# Fitting an antibody to a Pseudomonas acyl carrier protein

The binder covers a mostly helical surface of an acyl carrier protein from Pseudomonas, where charged side chains lie among aromatic and aliphatic ones.

Target: MLLVGFSVRFETEGKVIELLSDYFSMDYGVIVLGSSLVEDLYVDSIELLEIVMMLNDAFGIVLPEREVANLRVVDDICCLVWAEQSLIDN

Starting antibody Fv: VH: EVQLVESGGGLIQPGGSLRLSCAASGLTLSNYFMHWVRQAPGKGLEWVSVLWNSGSTYYADSVKGRFTISRNNSKNTLYLQMNSLRAEDTAIYYCARDSPSGLSSWGQGTLVTVSS VL: DIQMTQSPSSVSASVGDRVTITCRASQGIDNALAWYQQKPGKAPQLLIYAASNLQSGVPPRFSGSGSGTDFTLTITSLQPEDFASYYCQQMYEDTPITFGGGTKVEIK

Predicted complex (target, then binder):
Amino acid sequence: MLLVGFSVRFETEGKVIELLSDYFSMDYGVIVLGSSLVEDLYVDSIELLEIVMMLNDAFGIVLPEREVANLRVVDDICCLVWAEQSLIDN
Amino acid sequence: EVQLVESGGGLIQPGGSLRLSCAASGLTLSNYFMHWVRQAPGKGLEWVSVLWNSGSTYYADSVKGRFTISRNNSKNTLYLQMNSLRAEDTAIYYCARDSPSGLSSWGQGTLVTVSS
Amino acid sequence: DIQMTQSPSSVSASVGDRVTITCRASQGIDNALAWYQQKPGKAPQLLIYAASNLQSGVPPRFSGSGSGTDFTLTITSLQPEDFASYYCQQMYEDTPITFGGGTKVEIK
């Protein structure tokens, strides 16, 4: 039996993409799970911090700082946010 | 870039034990949900186990009580300890990272053969 | 547990053919379904998520449809690199992950 983390899959994904789209002022469908933070979205270190703070606030979580450095594509963000939500909701 | 590399497979007799390893790079395993999935030769995929970032573990009924999923955070390595092995445990064993979209990162697998 | 029934178990096809693979869940799973492609000797790769969304880098000749219990993967013009095995997988809420039995797409 798998717990709360699986029951919120699409809400997490949709909200992350929505928040990133708003942050970059991009239309629906432009940012996808495979979008590269550096190569596609041109995220620098200041923007990464701002994105992390935005995600922490929107989801009520604290993304682990050491793992933020490993994030490369939007899917990585979704995986991390979703796993961190499981710690709060349980 | 996320990379997962399984090792530790081999030939073992029924009733034996074996420990599989999944070495990770490009991610810190303890922050994610990590799975083992196996595939018997010429057959389909079968989910085996998950280890949550919290440390919680879940198992398929076919392996519960015999297999243990764990990790060593300092080595960034996921493990599957397999005890009381049976012929039906013969498979390629994959580790994978869970994603809201599915299992989006997989290793290349390690073959376990249980035969007398 | 939710059983996933996948058909056909194999299909022989030629380059350029349209191939349709179906997957049926033993209960409603909304759109919580993924499709994987597995080439011989390789690990599976995520192809489609949420029943109909293509993973990055997947050619538009692949499409997924369905919701509830009945799902379809379609390849509209089969290419040489598409000869592989395909698996559906449900990820509905608090249920254990389960896969369909697979479909092997072979060259005719």
């Amino acid at each position: 039996m798998l717990l709360v983390g699986f029951s919120v899959r699409f809400e997490t994904e949709g909200k992350v993409i929505e928040l990133l789209s708003d942050y970059f002022s991009m239309d629906y469908g432009v940012i996808v799970l495979g979008s590269s933070l550096v190569e596609d979205l041109y995220v620098d270190s200041i923007e990464l911090l701002e994105i992390v703070m935005m995600l922490n606030d929107a989801f009520g979580i604290v993304l682990p700082e050491r793992e933020v450095a490993n994030l490369r594509v939007v899917d990585d963000i979704c995986c991390l946010v979703w796993a961190e939500q499981s710690l709060i909701d349980n | 870039e996320v990379q997962l590399v399984e090792s530790g497979g081999g030939l073992i007799q029924p009733g034996g034990s074996l420990r599989l390893s999944c070495a990770a790079s490009g991610l810190t395993l303890s922050n994610y949900f990590m799975h083992w999935v196996r595939q018997a030769p010429g057959k389909g995929l079968e989910w085996v186990s998950v280890l949550w970032n919290s440390g919680s573990t879940y198992y398929a009924d076919s392996v519960k009580g015999r297999f243990t999923i764990s990790r060593n955070n300092s080595k960034n390595t996921l493990y599957l300890q397999m005890n009381s092995l049976r012929a039906e445990d013969t498979a390629i064993y994959y580790c994978a990272r869970d994603s809201p979209s599915g299992l989006s990162s997989w290793g290349q697998g390690t073959l376990v053969t249980v035969s007398s | 547990d939710i059983q996933m029934t996948q058909s056909p178990s194999s299909v022989s096809a030629s380059v350029g053919d349209r191939v349709t693979i179906t997957c049926r869940a033993s209960q409603g799973i909304d759109n919580a379904l993924a499709w994987y492609q597995q080439k011989p000797g390789k690990a599976p790769q995520l192809l489609i998520y949420a029943a109909s969304n293509l993973q990055s880098g997947v050619p538009p000749r692949f499409s997924g449809s369905g919701s509830g219990t009945d799902f379809t993967l379609t390849i509209t013009s089969l290419q040489p690199e598409d000869f592989a095995s395909y698996y559906c997988q449900q990820m509905y809420e608090d249920t254990p992950i389960t896969f369909g039995g697979g479909t092997k797409v072979e060259i005719k």

Nothing here is measured: all structures and outcomes come from a predictive model. HC and LC mark the antibody's heavy and light chains, each numbered sequentially; unprefixed residues are the target's. Each mutant is made from, and compared with, the running best, initially the starting design.

## The CDR loops across the helical face

Problem: What happens with HC Y32L, HC P100A and LC Y49F?

Solution: They are predicted to destabilize the complex greatly, and no reliable pose emerges. Leucine cannot keep HC Y32's hydrogen bond to E67, and alanine offers less surface where HC P100 meets R9, C78, C79 and W82. Framework residue LC Y49, against E13 and L33, loses its hydroxyl.

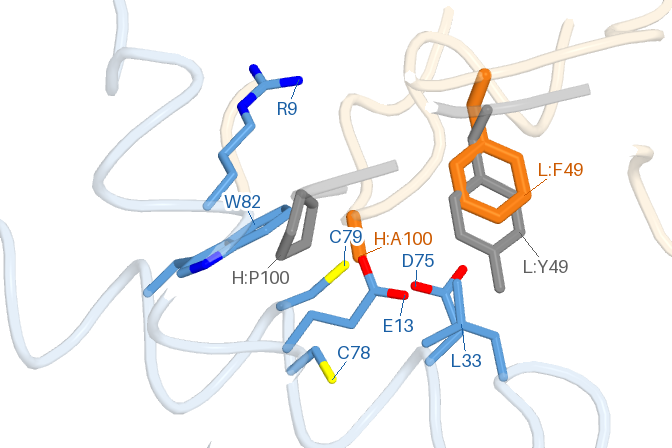
HC P100A and LC Y49F near R9, E13 and W82, with old side chains gray, new ones orange and target residues blue. The close-ups each come from a single predicted structure, whose polar contacts are dashed; the description keeps to bonds found in a majority of the models.

Problem: How do HC T28V and LC D94S fare?

Solution: This mutant badly underperforms in silico. Valine keeps the backbone hydrogen bond from CDR-H1 to E67 but loses the side-chain one, while serine in CDR-L3 only grazes L2. Hydrogen bonds from HC N53 to S86 and HC S99 to D75 also disappear.

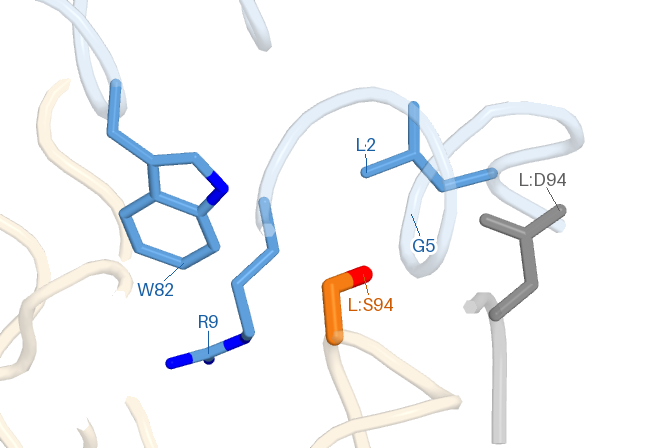
LC D94S near L2 and G5, with the old binder overlaid on the new pose.

Problem: What about HC S101M with LC E93L?

Solution: Binding is far less likely, by the model, with no dependable pose. Methionine adds bulk near E13 and D75, and leucine replaces a glutamate resting on S7. These polar surroundings may not suit greasy side chains.

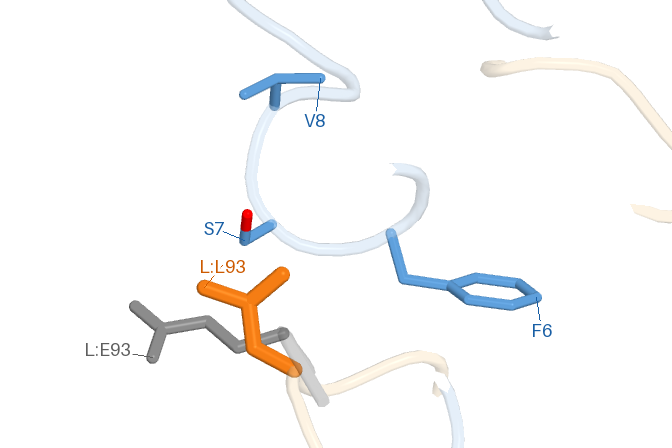
LC E93L near F6 and S7, overlaid on the earlier pose.

Problem: What follows from HC G26T, HC L27K and LC D94L?

Solution: They are expected to reduce affinity sharply. The original CDR-H1 residues only brush the target around N70, and LC D94 leans on L2. Without a trustworthy new pose, these sparse contacts explain little.

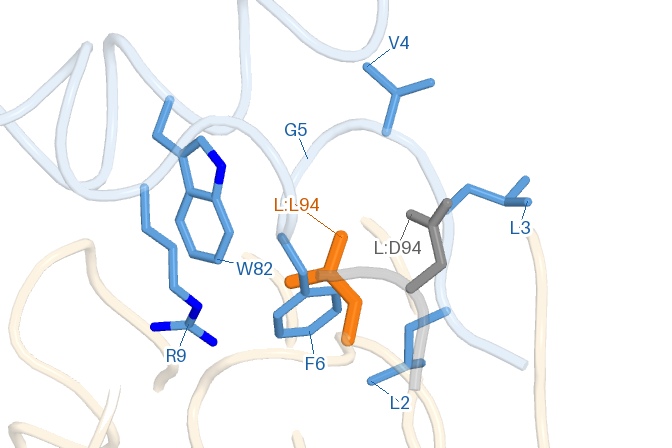
LC D94L near L2 and F6, overlaid on the earlier pose.

Problem: Do HC L27T and HC S104K help or hurt?

Solution: The pair is predicted to be harmful. Threonine gains a hydrogen bond to E67, and lysine replaces serine's hydrogen bond to D75 with a salt bridge. Losses elsewhere may outweigh these gains: HC N31 leaves L80, HC R97 leaves C79, and HC S99 stops bonding to D75.

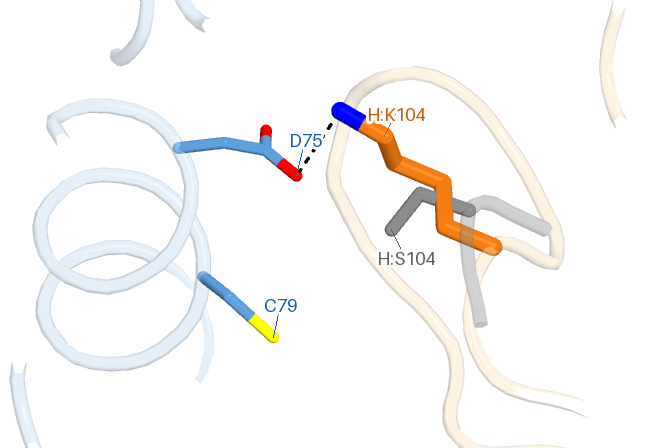
HC S104K beside D75 and C79.

Problem: What do HC D98N, LC N31L and LC E93P do?

Solution: They are predicted to be very harmful, leaving the pose uncertain. Neutral asparagine cannot keep CDR-H3's salt bridge to R9, a plausible cause. The light-chain substitutions, near F10 and S7, could also contribute.

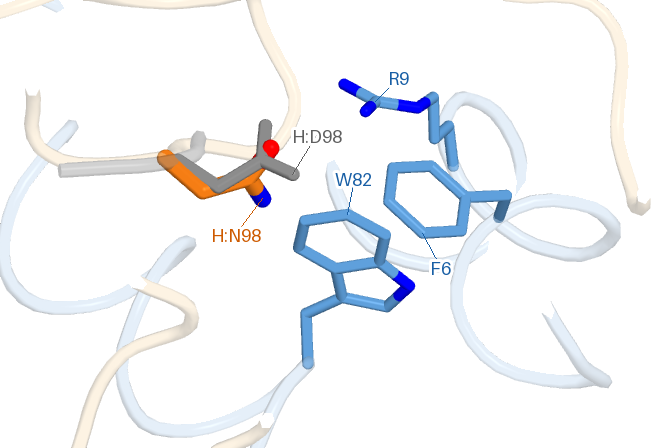
HC D98N near R9 and W82, overlaid on the earlier pose.

Problem: How does a mutant with HC Y32L, HC Y58V and HC D98L compare?

Solution: It underperforms severely in silico and cannot be placed reliably. It removes the hydroxyl bonded to E67, the CDR-H2 ring lying on the target's first three residues, and the charge paired with R9.

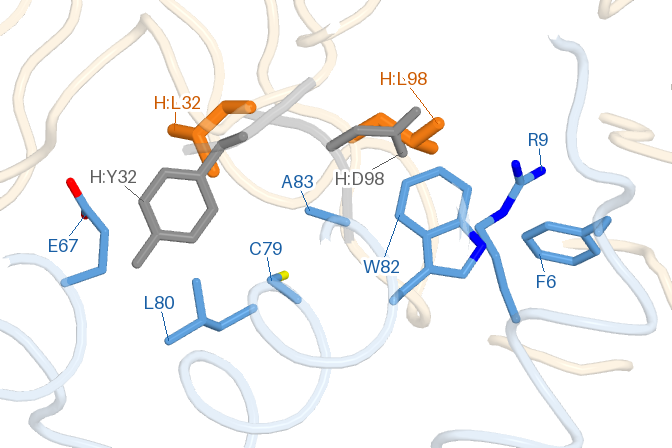
HC Y32L and HC D98L with R9, E67 and W82.

## The light-chain rim and CDR-H3

Problem: What is the effect of LC G28D, LC S56Y and LC D94K?

Solution: They are predicted to stabilize the complex, and all three enter the running best. Tyrosine in CDR-L2 trades a hydrogen bond to G34's backbone for packing against L33 and G34, which may suit its broad ring. LC K94 gives up L2, and LC position 28 has no lasting contact before or after. Elsewhere, HC N31 gains a hydrogen bond to E67 while HC N53 loses one to S86.

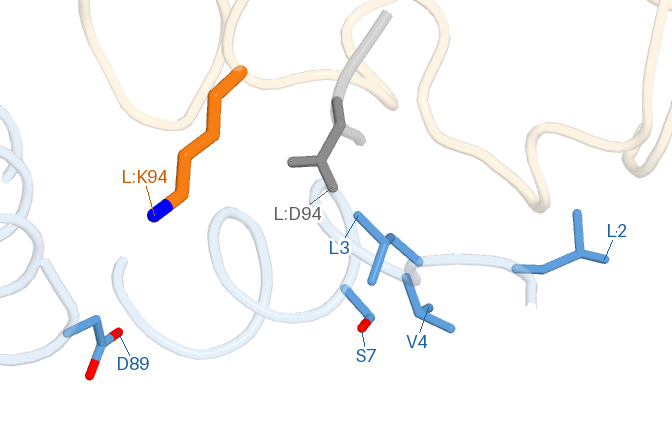
LC D94K with L2, L3 and D89.

Problem: Where do LC Q55W and LC Y56R lead?

Solution: Affinity is expected to fall steeply, and the pose is unresolved. Arginine replaces the ring on L33 and G34, while tryptophan may crowd a spot where glutamine only skims L33.

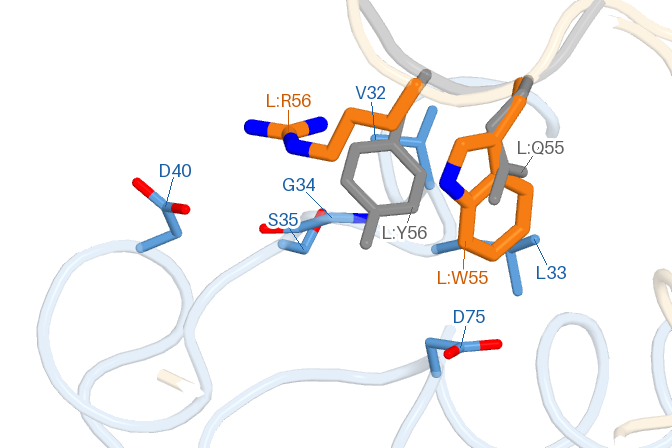
LC Q55W and LC Y56R near L33 and G34, overlaid on the earlier pose.

Problem: What comes of HC P100E with LC Q27I?

Solution: The mutant is much less likely to bind, by the model, and lacks a credible pose. LC Q27 has no stable contact, so suspicion falls on putting a charge where proline nestles against R9, C78 and W82.

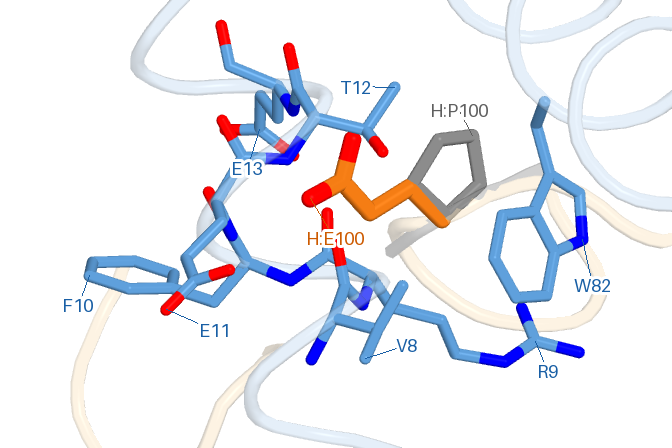
HC P100E near R9, E13 and W82, overlaid on the earlier pose.

## Around R66, R9 and W82

Problem: How do HC T28E and HC D98E perform?

Solution: They are expected to enhance affinity, and both join the running best. HC E28 forms a salt bridge with R66 and keeps its backbone bond to E67, though a like charge now sits near E67. HC E98 retains the R9 salt bridge and, one carbon longer, also touches and hydrogen-bonds to W82. Either substitution could drive the gain.

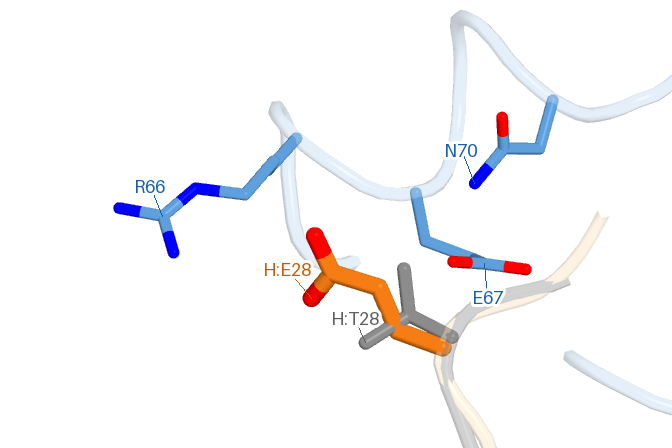
HC T28E beside R66, E67 and N70.

Problem: What about HC F33P and LC Y92N?

Solution: They are predicted to destabilize the complex strongly. Proline keeps only W82 of phenylalanine's contacts with W82, A83 and S86, and asparagine loses tyrosine's contact with F6. The pose shifts and HC R97 loses its salt bridge to D76, suggesting that the rings help seat the antibody.

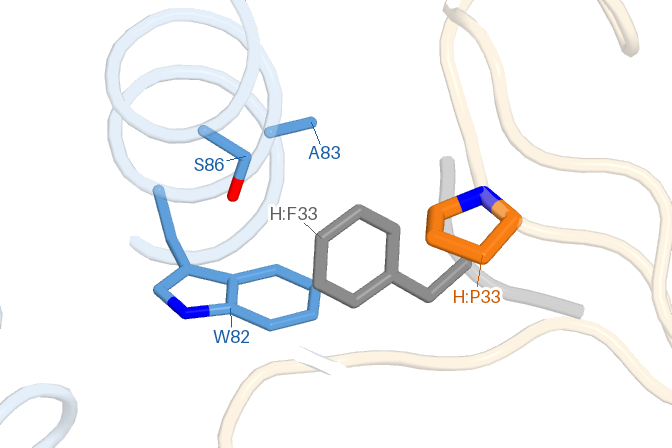
HC F33P beside W82, A83 and S86.

Problem: What happens with HC R97I and HC E98W?

Solution: A large drop in affinity is predicted, with no convincing pose. Neither hydrophobic replacement can keep CDR-H3's salt bridges to D76 and R9.

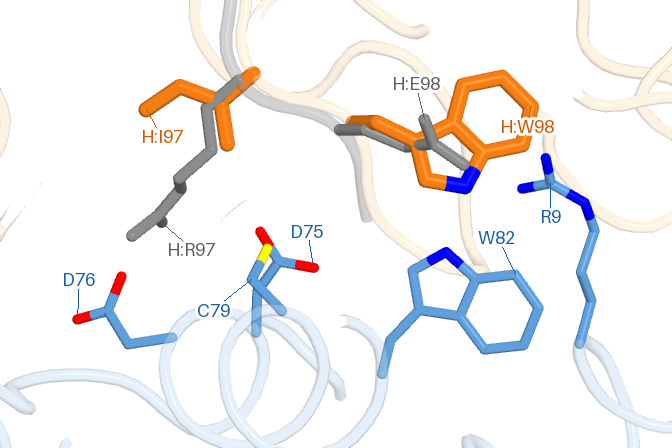
HC R97I and HC E98W near R9, D76 and W82, overlaid on the earlier pose.

Problem: Do HC P100S and LC Y92S help or hurt?

Solution: They are predicted to be very harmful, and the placement is unreliable. Small, polar serines probably cannot replace proline's packing against R9, C78 and W82 or tyrosine's against F6.

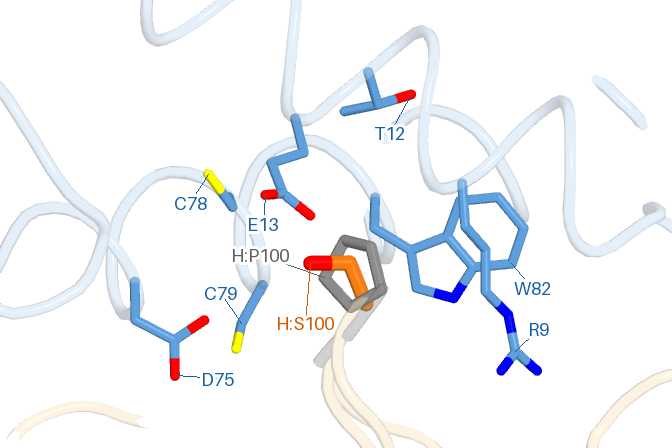
HC P100S among R9, C78 and W82.

Problem: How do HC L27R, LC A50G and LC M91E fare?

Solution: The trio greatly underperforms in silico, without a settled pose. Glycine removes the methyl touching F10, and arginine adds charge at the CDR-H1 edge. Glutamate might pair with R9 but could sacrifice methionine's packing against it.

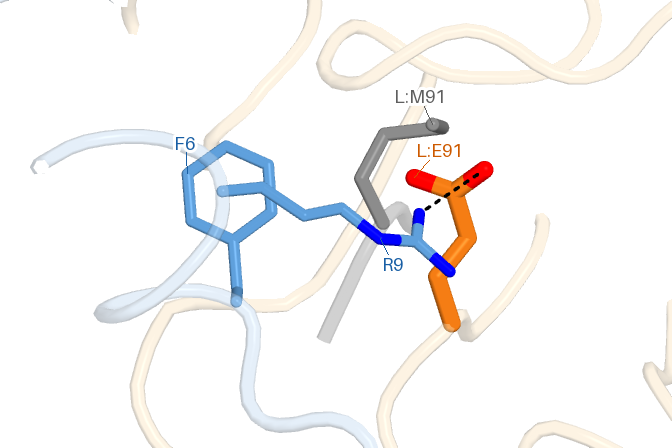
LC M91E beside F6 and R9.

## The heavy-chain loops and the last helix

Problem: What do HC N53L and LC A32D bring?

Solution: Binding becomes far less likely, by the model, and no firm pose results. Leucine cannot reproduce CDR-H2's hydrogen bonds to A83's backbone and to S86, both present in the running best. LC A32 has no persistent contact, so its part is unclear.

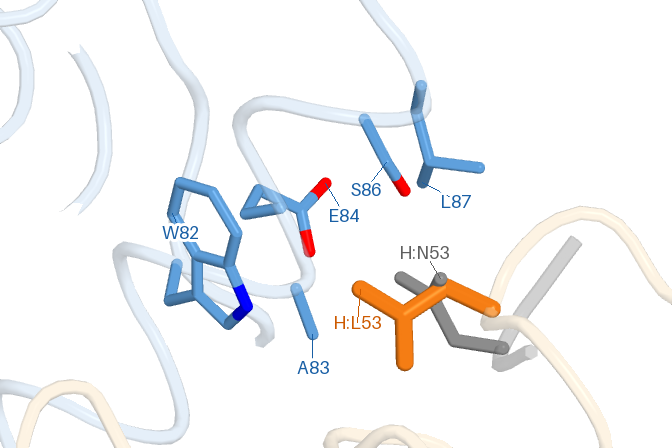
HC N53L near A83, S86 and L87, overlaid on the earlier pose.

Problem: What follows from HC G26R with HC P100L?

Solution: The pair is expected to reduce affinity greatly. Arginine, like glycine, hardly reaches N70. Leucine keeps proline's partners and adds T12 and E13, but HC S101 loses its hydrogen bond to E13. Proline's rigidity may matter more than extra contact.

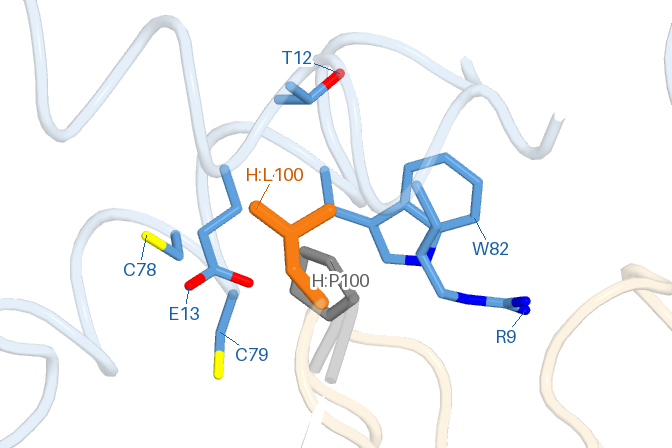
HC P100L among R9, T12, E13 and W82.

Problem: What is the effect of HC G26P, HC R97T and LC Y92R?

Solution: They are predicted to destabilize the complex severely, leaving its geometry uncertain. Threonine cannot form the salt bridge to D76, arginine replaces the ring on F6, and proline may strain CDR-H1.

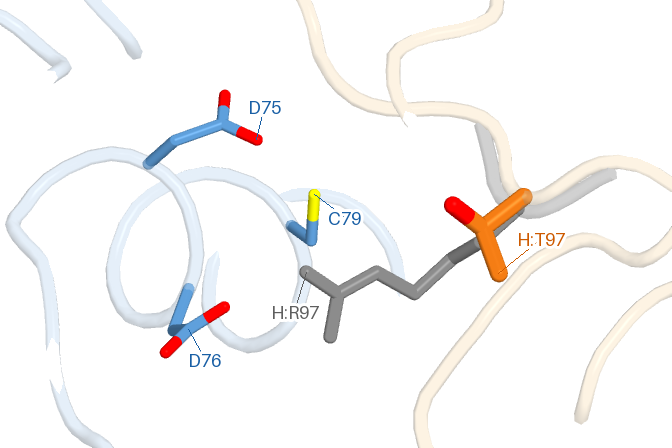
HC R97T near D75, D76 and C79, overlaid on the earlier pose.

## The whole interface

The best design carries HC T28E, HC D98E, LC G28D, LC S56Y and LC D94K. It far outperforms the start in silico, with a confidently predicted interface.

Its sequence: VH: EVQLVESGGGLIQPGGSLRLSCAASGLELSNYFMHWVRQAPGKGLEWVSVLWNSGSTYYADSVKGRFTISRNNSKNTLYLQMNSLRAEDTAIYYCARESPSGLSSWGQGTLVTVSS VL: DIQMTQSPSSVSASVGDRVTITCRASQDIDNALAWYQQKPGKAPQLLIYAASNLQYGVPPRFSGSGSGTDFTLTITSLQPEDFASYYCQQMYEKTPITFGGGTKVEIK

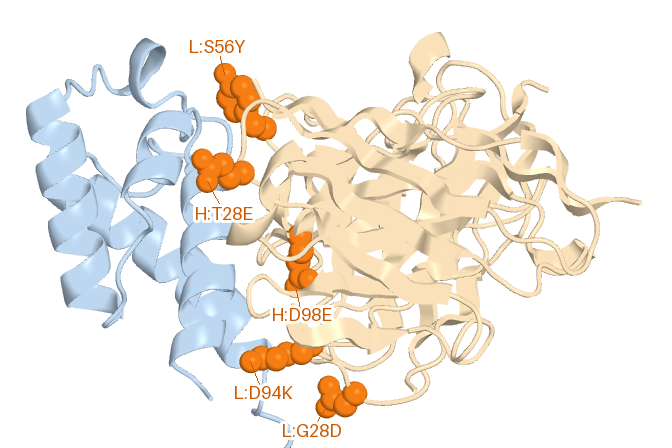
The final complex, target pale blue and binder pale orange, with side chains that differ from the start as orange spheres.

The predictions favor matched charges: glutamates at HC 28 and HC 98 for R66 and R9, and arginine at HC 97 for D76. They favor proline at HC 100 against W82, hydrogen bonding from HC Y32 and HC N53, and aromatic rings at HC 33, LC 56 and LC 92.

They disfavor neutralizing the CDR-H3 salt bridges, shrinking those rings, or replacing hydrogen-bonding side chains with aliphatic ones, and added contacts alone do not ensure a better prediction. Every mutant combines substitutions, so each single-position preference remains an inference.